User: The target is an integrating conjugative element protein. What is its binding site like? Here are the sequences.

Target: MNRRRWVTLCICLWWTVGALGAPSQLPDPRALTWALPVHSTRLSPGAVSPRTLKLPGFTPLFLVGHDAASLEWLAKHAQTLQDLGASGLAVEVADAPALRRIQAAAPGLDIWPVSGDDIAERLELEHYPVLITPTGLEQ

Starting 77-residue minibinder: DPDEAFFDRFLRHDPEESLEALSVPALFARKGRRSLEEAPPGELSPEERRAMRAAYRAFADEFRRLYGPRYEEIFAQ

Expert: The site combines hydrophobic target residues, including Leu26, Trp34, Phe58, Trp112 and Val114, with a helix bearing the charged Asp118 and Arg122. All structures and binding effects here are computed from modelled interfaces, not measured.

User: The starting design is our reference until a variant beats it. The first round is Lys31Thr, in the binder's second helix, where the lysine rests against target Val114. What happens?

Expert: Computed binding goes down, and no reliable pose emerges. In this background, threonine may be too short to stand in for lysine.

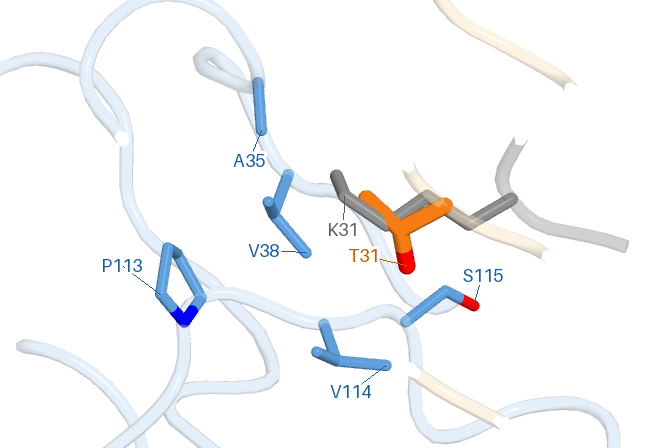
Lys31Thr near target Ala35 and Val114, with the old side chain gray, the new one orange and target residues blue. Throughout, dashed lines are the polar contacts of just the one model drawn; some don't hold up in repeat predictions, and the text doesn't count them.

User: What about Leu22Ser/Lys31Ser? The loop leucine contacts target Phe58, Ile119 and Arg122, and the lysine meets target Val114.

Expert: Predicted affinity falls. The binder cannot be placed with confidence, plausibly because two small polar residues offer less nonpolar surface, though their effects cannot be separated.

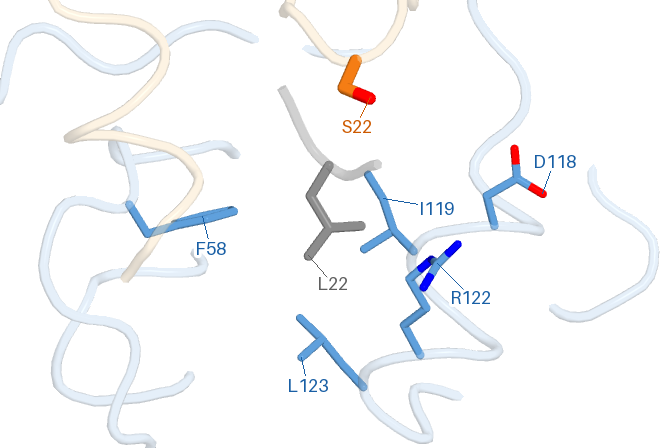
Leu22Ser laid onto the reference pose, near target Phe58, Ile119 and Arg122.

User: Ser35Arg replaces a second-helix serine that has no stable contact with the target. How does it fare?

Expert: Computed binding goes up, making this the reference. The arginine hydrogen-bonds to the backbone of target Trp34, so its reach probably helps. Binder Phe28 also gains contacts with target Trp34 and Ala35, while binder Leu27 loses its packing against target Ile119.

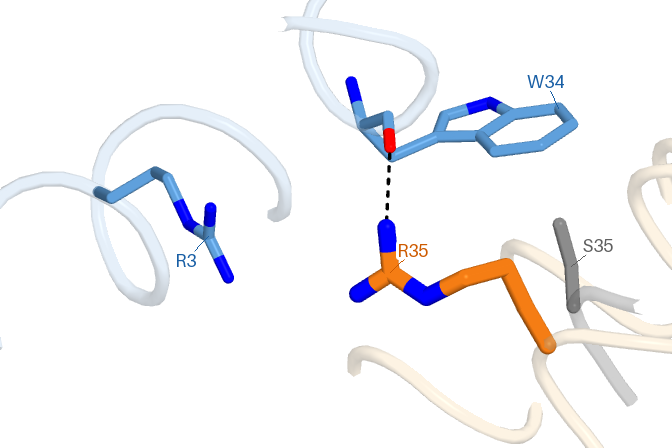
Ser35Arg near target Arg3 and Trp34, with the old binder laid onto the new pose.

User: Next is Leu19Ile/Lys31Thr/Asp61Ala. The loop leucine lies against target Leu55 and Phe58, the lysine now meets target Ala35, and the third-helix aspartate grazes target Ser24.

Expert: Predicted affinity rises, and all three replacements carry forward. Isoleucine keeps leucine's partners, threonine meets target Val114, and alanine makes no lasting contact. Binder Arg34 regains a salt bridge to target Asp118. No single replacement can take the credit, but Lys31Thr, unfavorable alone earlier, is evidently tolerable in this company.

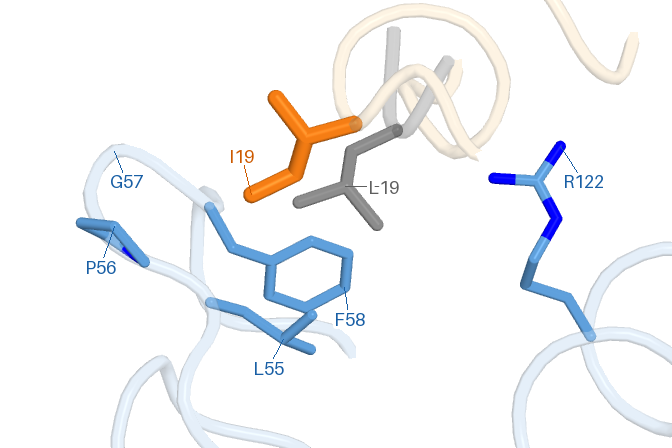
Leu19Ile near target Leu55, Pro56 and Phe58.

User: And Phe28Asp? This second-helix ring sits among target Leu32, Trp34, Trp112, Pro113 and Val114.

Expert: Computed binding goes down sharply. There is no trustworthy pose, but the likely cost is twofold: a broad hydrophobic contact disappears, and a charge that prefers water faces a nonpolar patch.

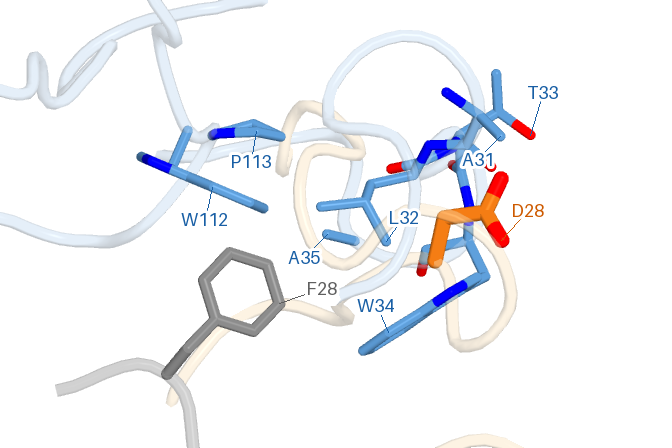
Phe28Asp laid onto the reference pose, near target Leu32, Trp34 and Trp112.

User: Arg65Glu reverses a third-helix charge that has no regular target partner. Does that matter?

Expert: It does: predicted affinity falls. The glutamate only brushes target Ser24, and the contacts do not explain the loss.

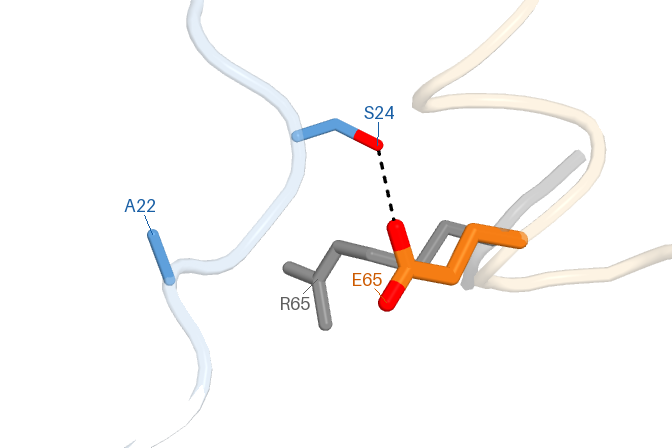
Arg65Glu near target Ala22 and Ser24.

User: Ser23Glu/Val24Pro/Pro25Phe alters the entry to the second helix. Of the old residues, only the valine engages the target, at Trp112. What follows?

Expert: Computed binding goes down. The new proline contacts target Leu61, Leu89 and Trp112, and the phenylalanine reaches target Leu26 and Trp112, but binder Arg35 loses its hydrogen bond to target Trp34. Moving a proline may disturb the helix start enough to outweigh the added packing.

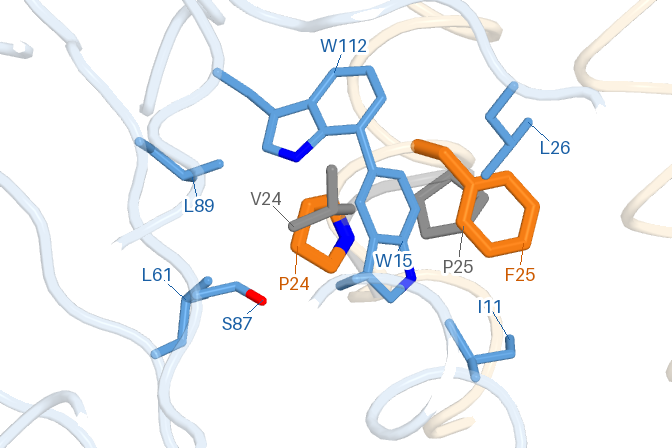
Val24Pro/Pro25Phe near target Leu26, Leu61, Leu89 and Trp112.

User: How about Leu27Phe/Met52Val/Glu62Leu? The second-helix leucine skims target Leu61, Leu89, Val114 and Asp118. In the third helix, the methionine leans on target Trp34 and the glutamate on target Leu26.

Expert: Predicted affinity falls steeply, leaving the pose uncertain. Crowding by phenylalanine, valine's shorter reach or the loss of glutamate could each contribute.

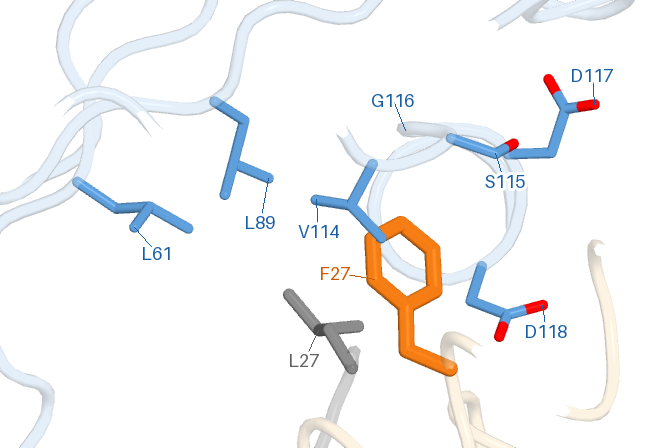
Leu27Phe laid onto the reference pose, near target Leu61, Leu89, Val114 and Asp118.

User: Phe59Ala removes a third-helix ring that contacts target Leu26, Pro27 and Trp112. What is the result?

Expert: Computed binding goes up, and this becomes the reference. Alanine only grazes target Leu26, but binder Ile19, Pro25 and Phe28 gain contacts with target Pro56, Leu26 and Pro27, respectively. Removing the ring may let the binder settle differently, repaying the lost packing and the loss of its hydrogen bond to target Trp34.

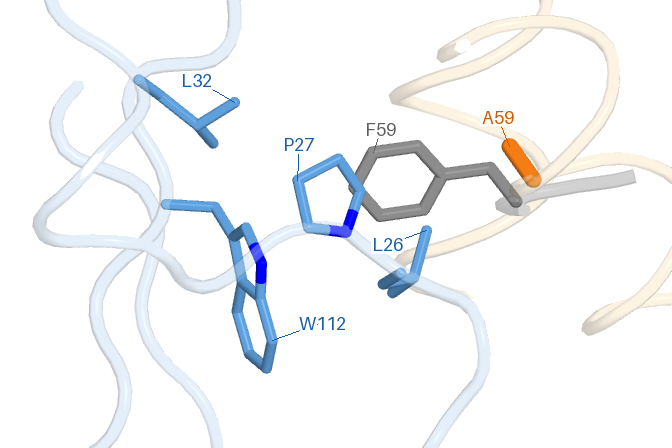
Phe59Ala near target Leu26, Pro27 and Trp112.

User: Pro15Trp changes a loop residue with a backbone hydrogen bond to target Arg122. What does that do?

Expert: Predicted affinity is about the same, so the reference stays. Tryptophan finds no steady partner, while binder Arg30 and Glu62 gain packing against target Asp118 and Gln25, perhaps offsetting the lost bond.

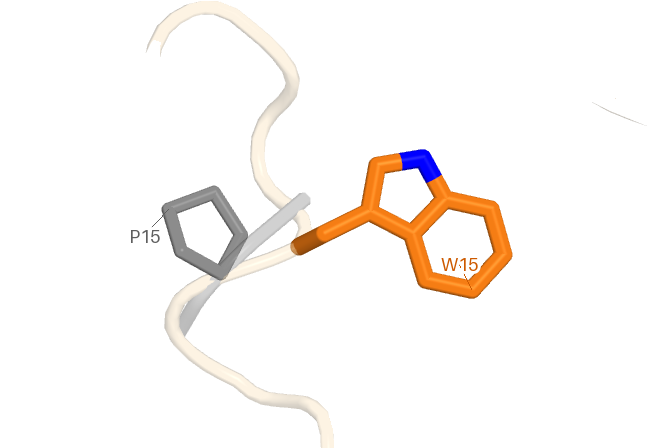
Pro15Trp, with no target residue close enough to be drawn.

User: And Ser18His/Ala21Gly/Thr31Ser? In the loop, the serine's backbone bonds to target Arg122, which the alanine brushes. The threonine lightly touches target Val114, Ser115 and Asp118.

Expert: Computed binding holds roughly level, and the reference is kept. Each new residue retains its predecessor's contacts, probably because backbone bonds and glancing touches depend little on the side chain.

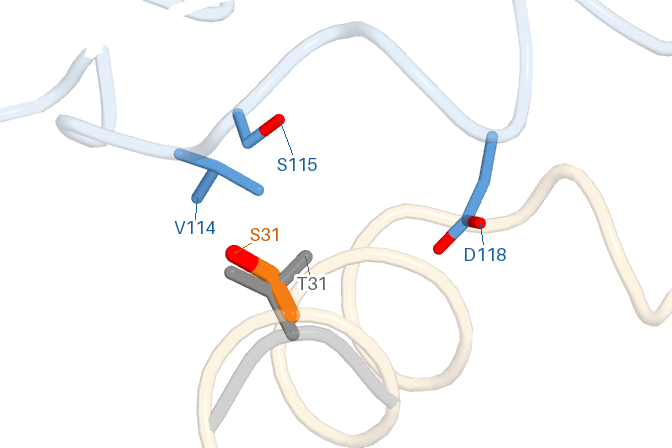
Thr31Ser near target Val114, Ser115 and Asp118.

User: Ala21Ile/Ala55Glu enlarges two alanines, the first just reaching target Arg122 and the second, in the third helix, resting on target Trp34. How does it compare?

Expert: There is a large fall in predicted affinity. Isoleucine has no stable contact, glutamate lies against target Pro27 and Trp34, and binder Arg35 loses a hydrogen bond to the backbone of target Ala35. Bulk and charge beside those rings are plausible causes, though neither replacement is isolated.

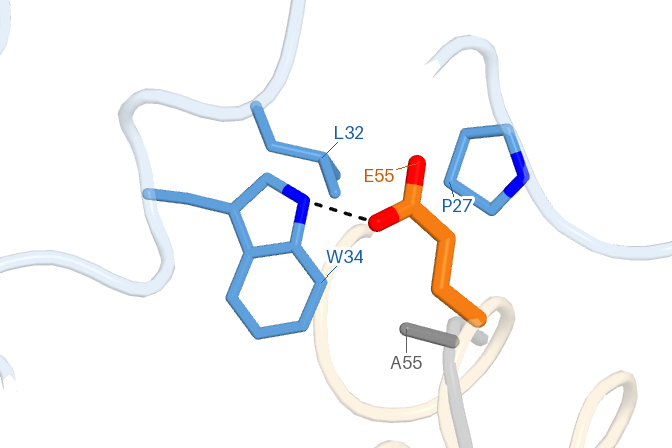
Ala55Glu near target Pro27, Leu32 and Trp34.

User: What does Val24Asp do, given that the valine sits against target Trp112?

Expert: It sends computed binding far down, with no dependable pose. Aspartate would presumably have to shed water to occupy this largely hydrophobic spot.

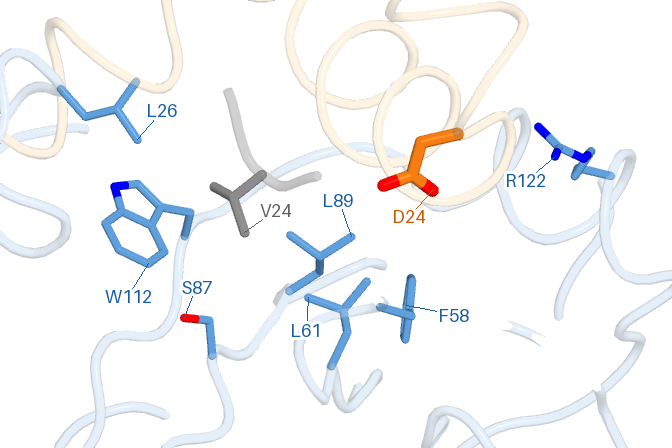
Val24Asp laid onto the reference pose, near target Leu61, Leu89 and Trp112.

User: The next round is Leu22Tyr/Gly32Leu. The leucine contacts target Phe58, Ile119, Arg122 and Leu123, while the second-helix glycine has no consistent partner.

Expert: Predicted affinity rises, and both replacements join the reference. Tyrosine lies along target Asp118, Ile119 and Arg122, and the new leucine reaches target Trp34. Binder Pro15, Glu16 and Ser18 lose their backbone bonds to target Arg122. The new packing may outweigh those bonds, and leucine also favors a helix more than glycine does, but either replacement could drive the gain.

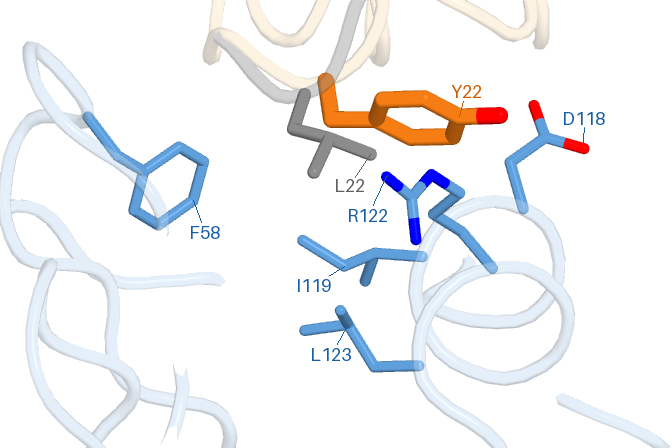
Leu22Tyr near target Phe58, Asp118, Ile119 and Arg122.

User: What about Phe28Trp? The phenylalanine now touches target Pro27, Leu32 and Val114.

Expert: Computed binding goes down. Tryptophan keeps target Leu32 and Val114 but trades Pro27 for Trp34, suggesting that shape matters here as well as hydrophobicity.

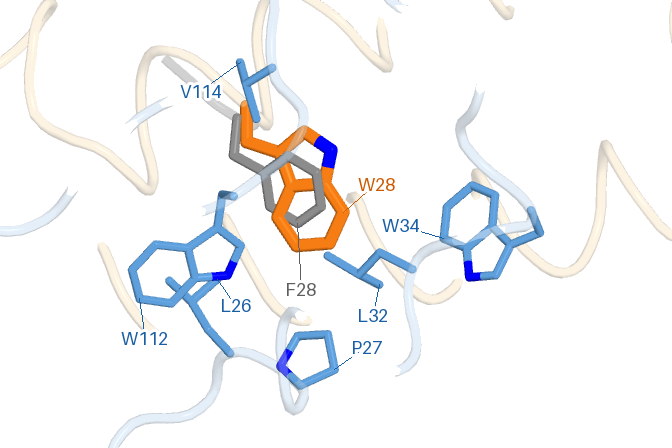
Phe28Trp near target Pro27, Leu32, Trp34 and Val114.

User: In Ala55Ile/Ala58Asn, both on the third helix, the first alanine rests on target Trp34 and the second skims target Gln25 and Pro27. What is predicted?

Expert: Predicted affinity falls a long way. Isoleucine contacts target Pro27 and Trp34, while asparagine just reaches target Gln25. Both rounds that enlarge binder Ala55 fare badly, which hints at limited room, although each includes another replacement.

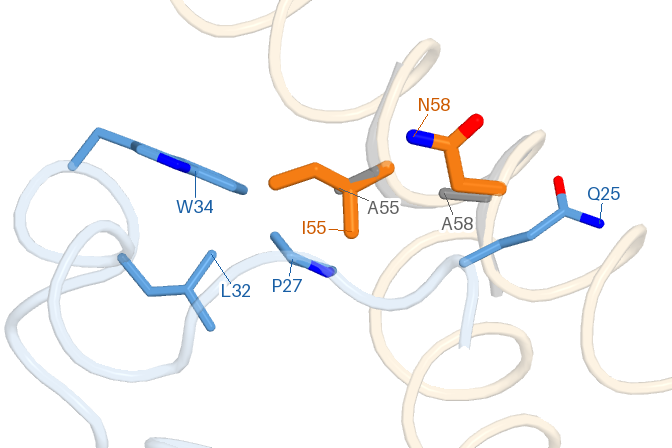
Ala55Ile/Ala58Asn near target Gln25, Pro27 and Trp34.

User: And Ala21Ser/Tyr22Phe/Glu62Phe? The alanine has no steady partner, and the tyrosine meets target Asp118, Ile119 and Arg122. The glutamate contacts target Ser24 and Leu26 and hydrogen-bonds to the backbone of target Gln25.

Expert: Computed binding goes down markedly. Serine stays unengaged, binder Phe22 meets target Phe58, Ile119 and Arg122, and binder Phe62 touches target Gln25 and Leu26 without the hydrogen bond. Losing that bond or tyrosine's hydroxyl may be responsible.

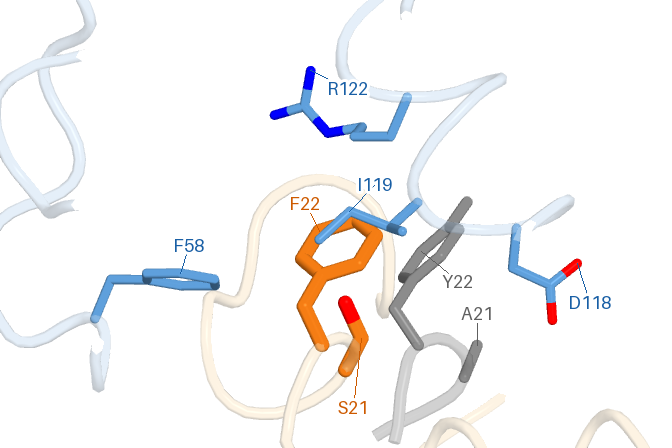
Ala21Ser/Tyr22Phe with target Phe58, Asp118, Ile119 and Arg122.

User: How does Phe28Leu/Ala59Ser fare? The ring contacts target Pro27, Leu32 and Val114, and the alanine grazes target Leu26.

Expert: Predicted affinity falls. Leucine retains only target Pro27, serine brushes target Leu26 and Pro27, and binder Glu62 loses its packing against target Ser24. Leucine probably underfills the ring's space, though serine may contribute too.

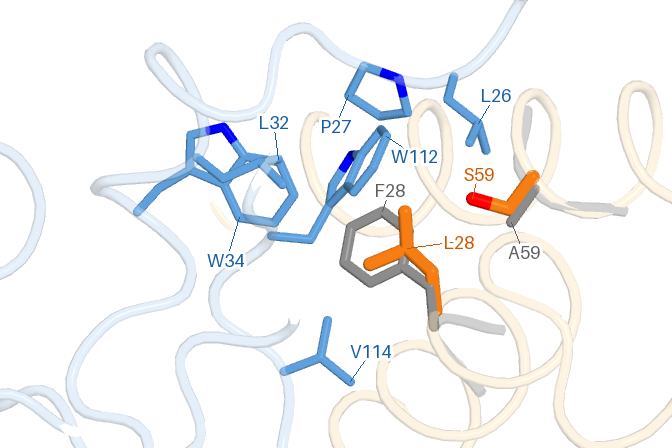
Phe28Leu/Ala59Ser near target Leu26, Pro27, Leu32 and Val114.

User: Which design is best overall?

Expert: It is the reference carrying Leu19Ile/Leu22Tyr/Lys31Thr/Gly32Leu/Ser35Arg/Phe59Ala/Asp61Ala. Its predicted affinity is far above the starting design's, and its interface is modelled with confidence.

Its sequence is: DPDEAFFDRFLRHDPEESIEAYSVPALFARTLRRRLEEAPPGELSPEERRAMRAAYRAAAAEFRRLYGPRYEEIFAQ

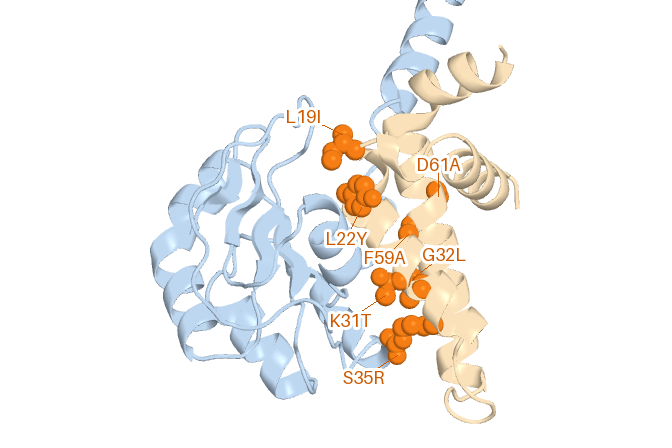
The whole final complex, with the target pale blue, the binder pale orange and side chains that differ from the start as orange spheres.

User: So what does this target want from a binder?

Expert: The predictions favor a closely fitted hydrophobic center. Binder Phe28 lies against target Pro27, Leu32 and Val114, and binder Val24 against target Trp112. Binder Leu32, Ala51, Met52 and Ala55 gather around target Trp34, while binder Ile19 covers target Leu55 and Phe58.

Around that center, they favor polar side chains with reach. Binder Tyr22 lies along the target's charged helix, binder Arg30 and Arg34 form salt bridges with target Asp118, and binder Arg35 and Glu62 hydrogen-bond to the target backbone at Ala35 and Gln25.

They disfavor aspartate at binder positions 24 and 28, tryptophan at 28 and, less certainly, removing the polar groups at 22 and 62. More bulk is not always rewarded: alanine is preferred to phenylalanine at binder position 59, and position 55 probably needs to stay small too.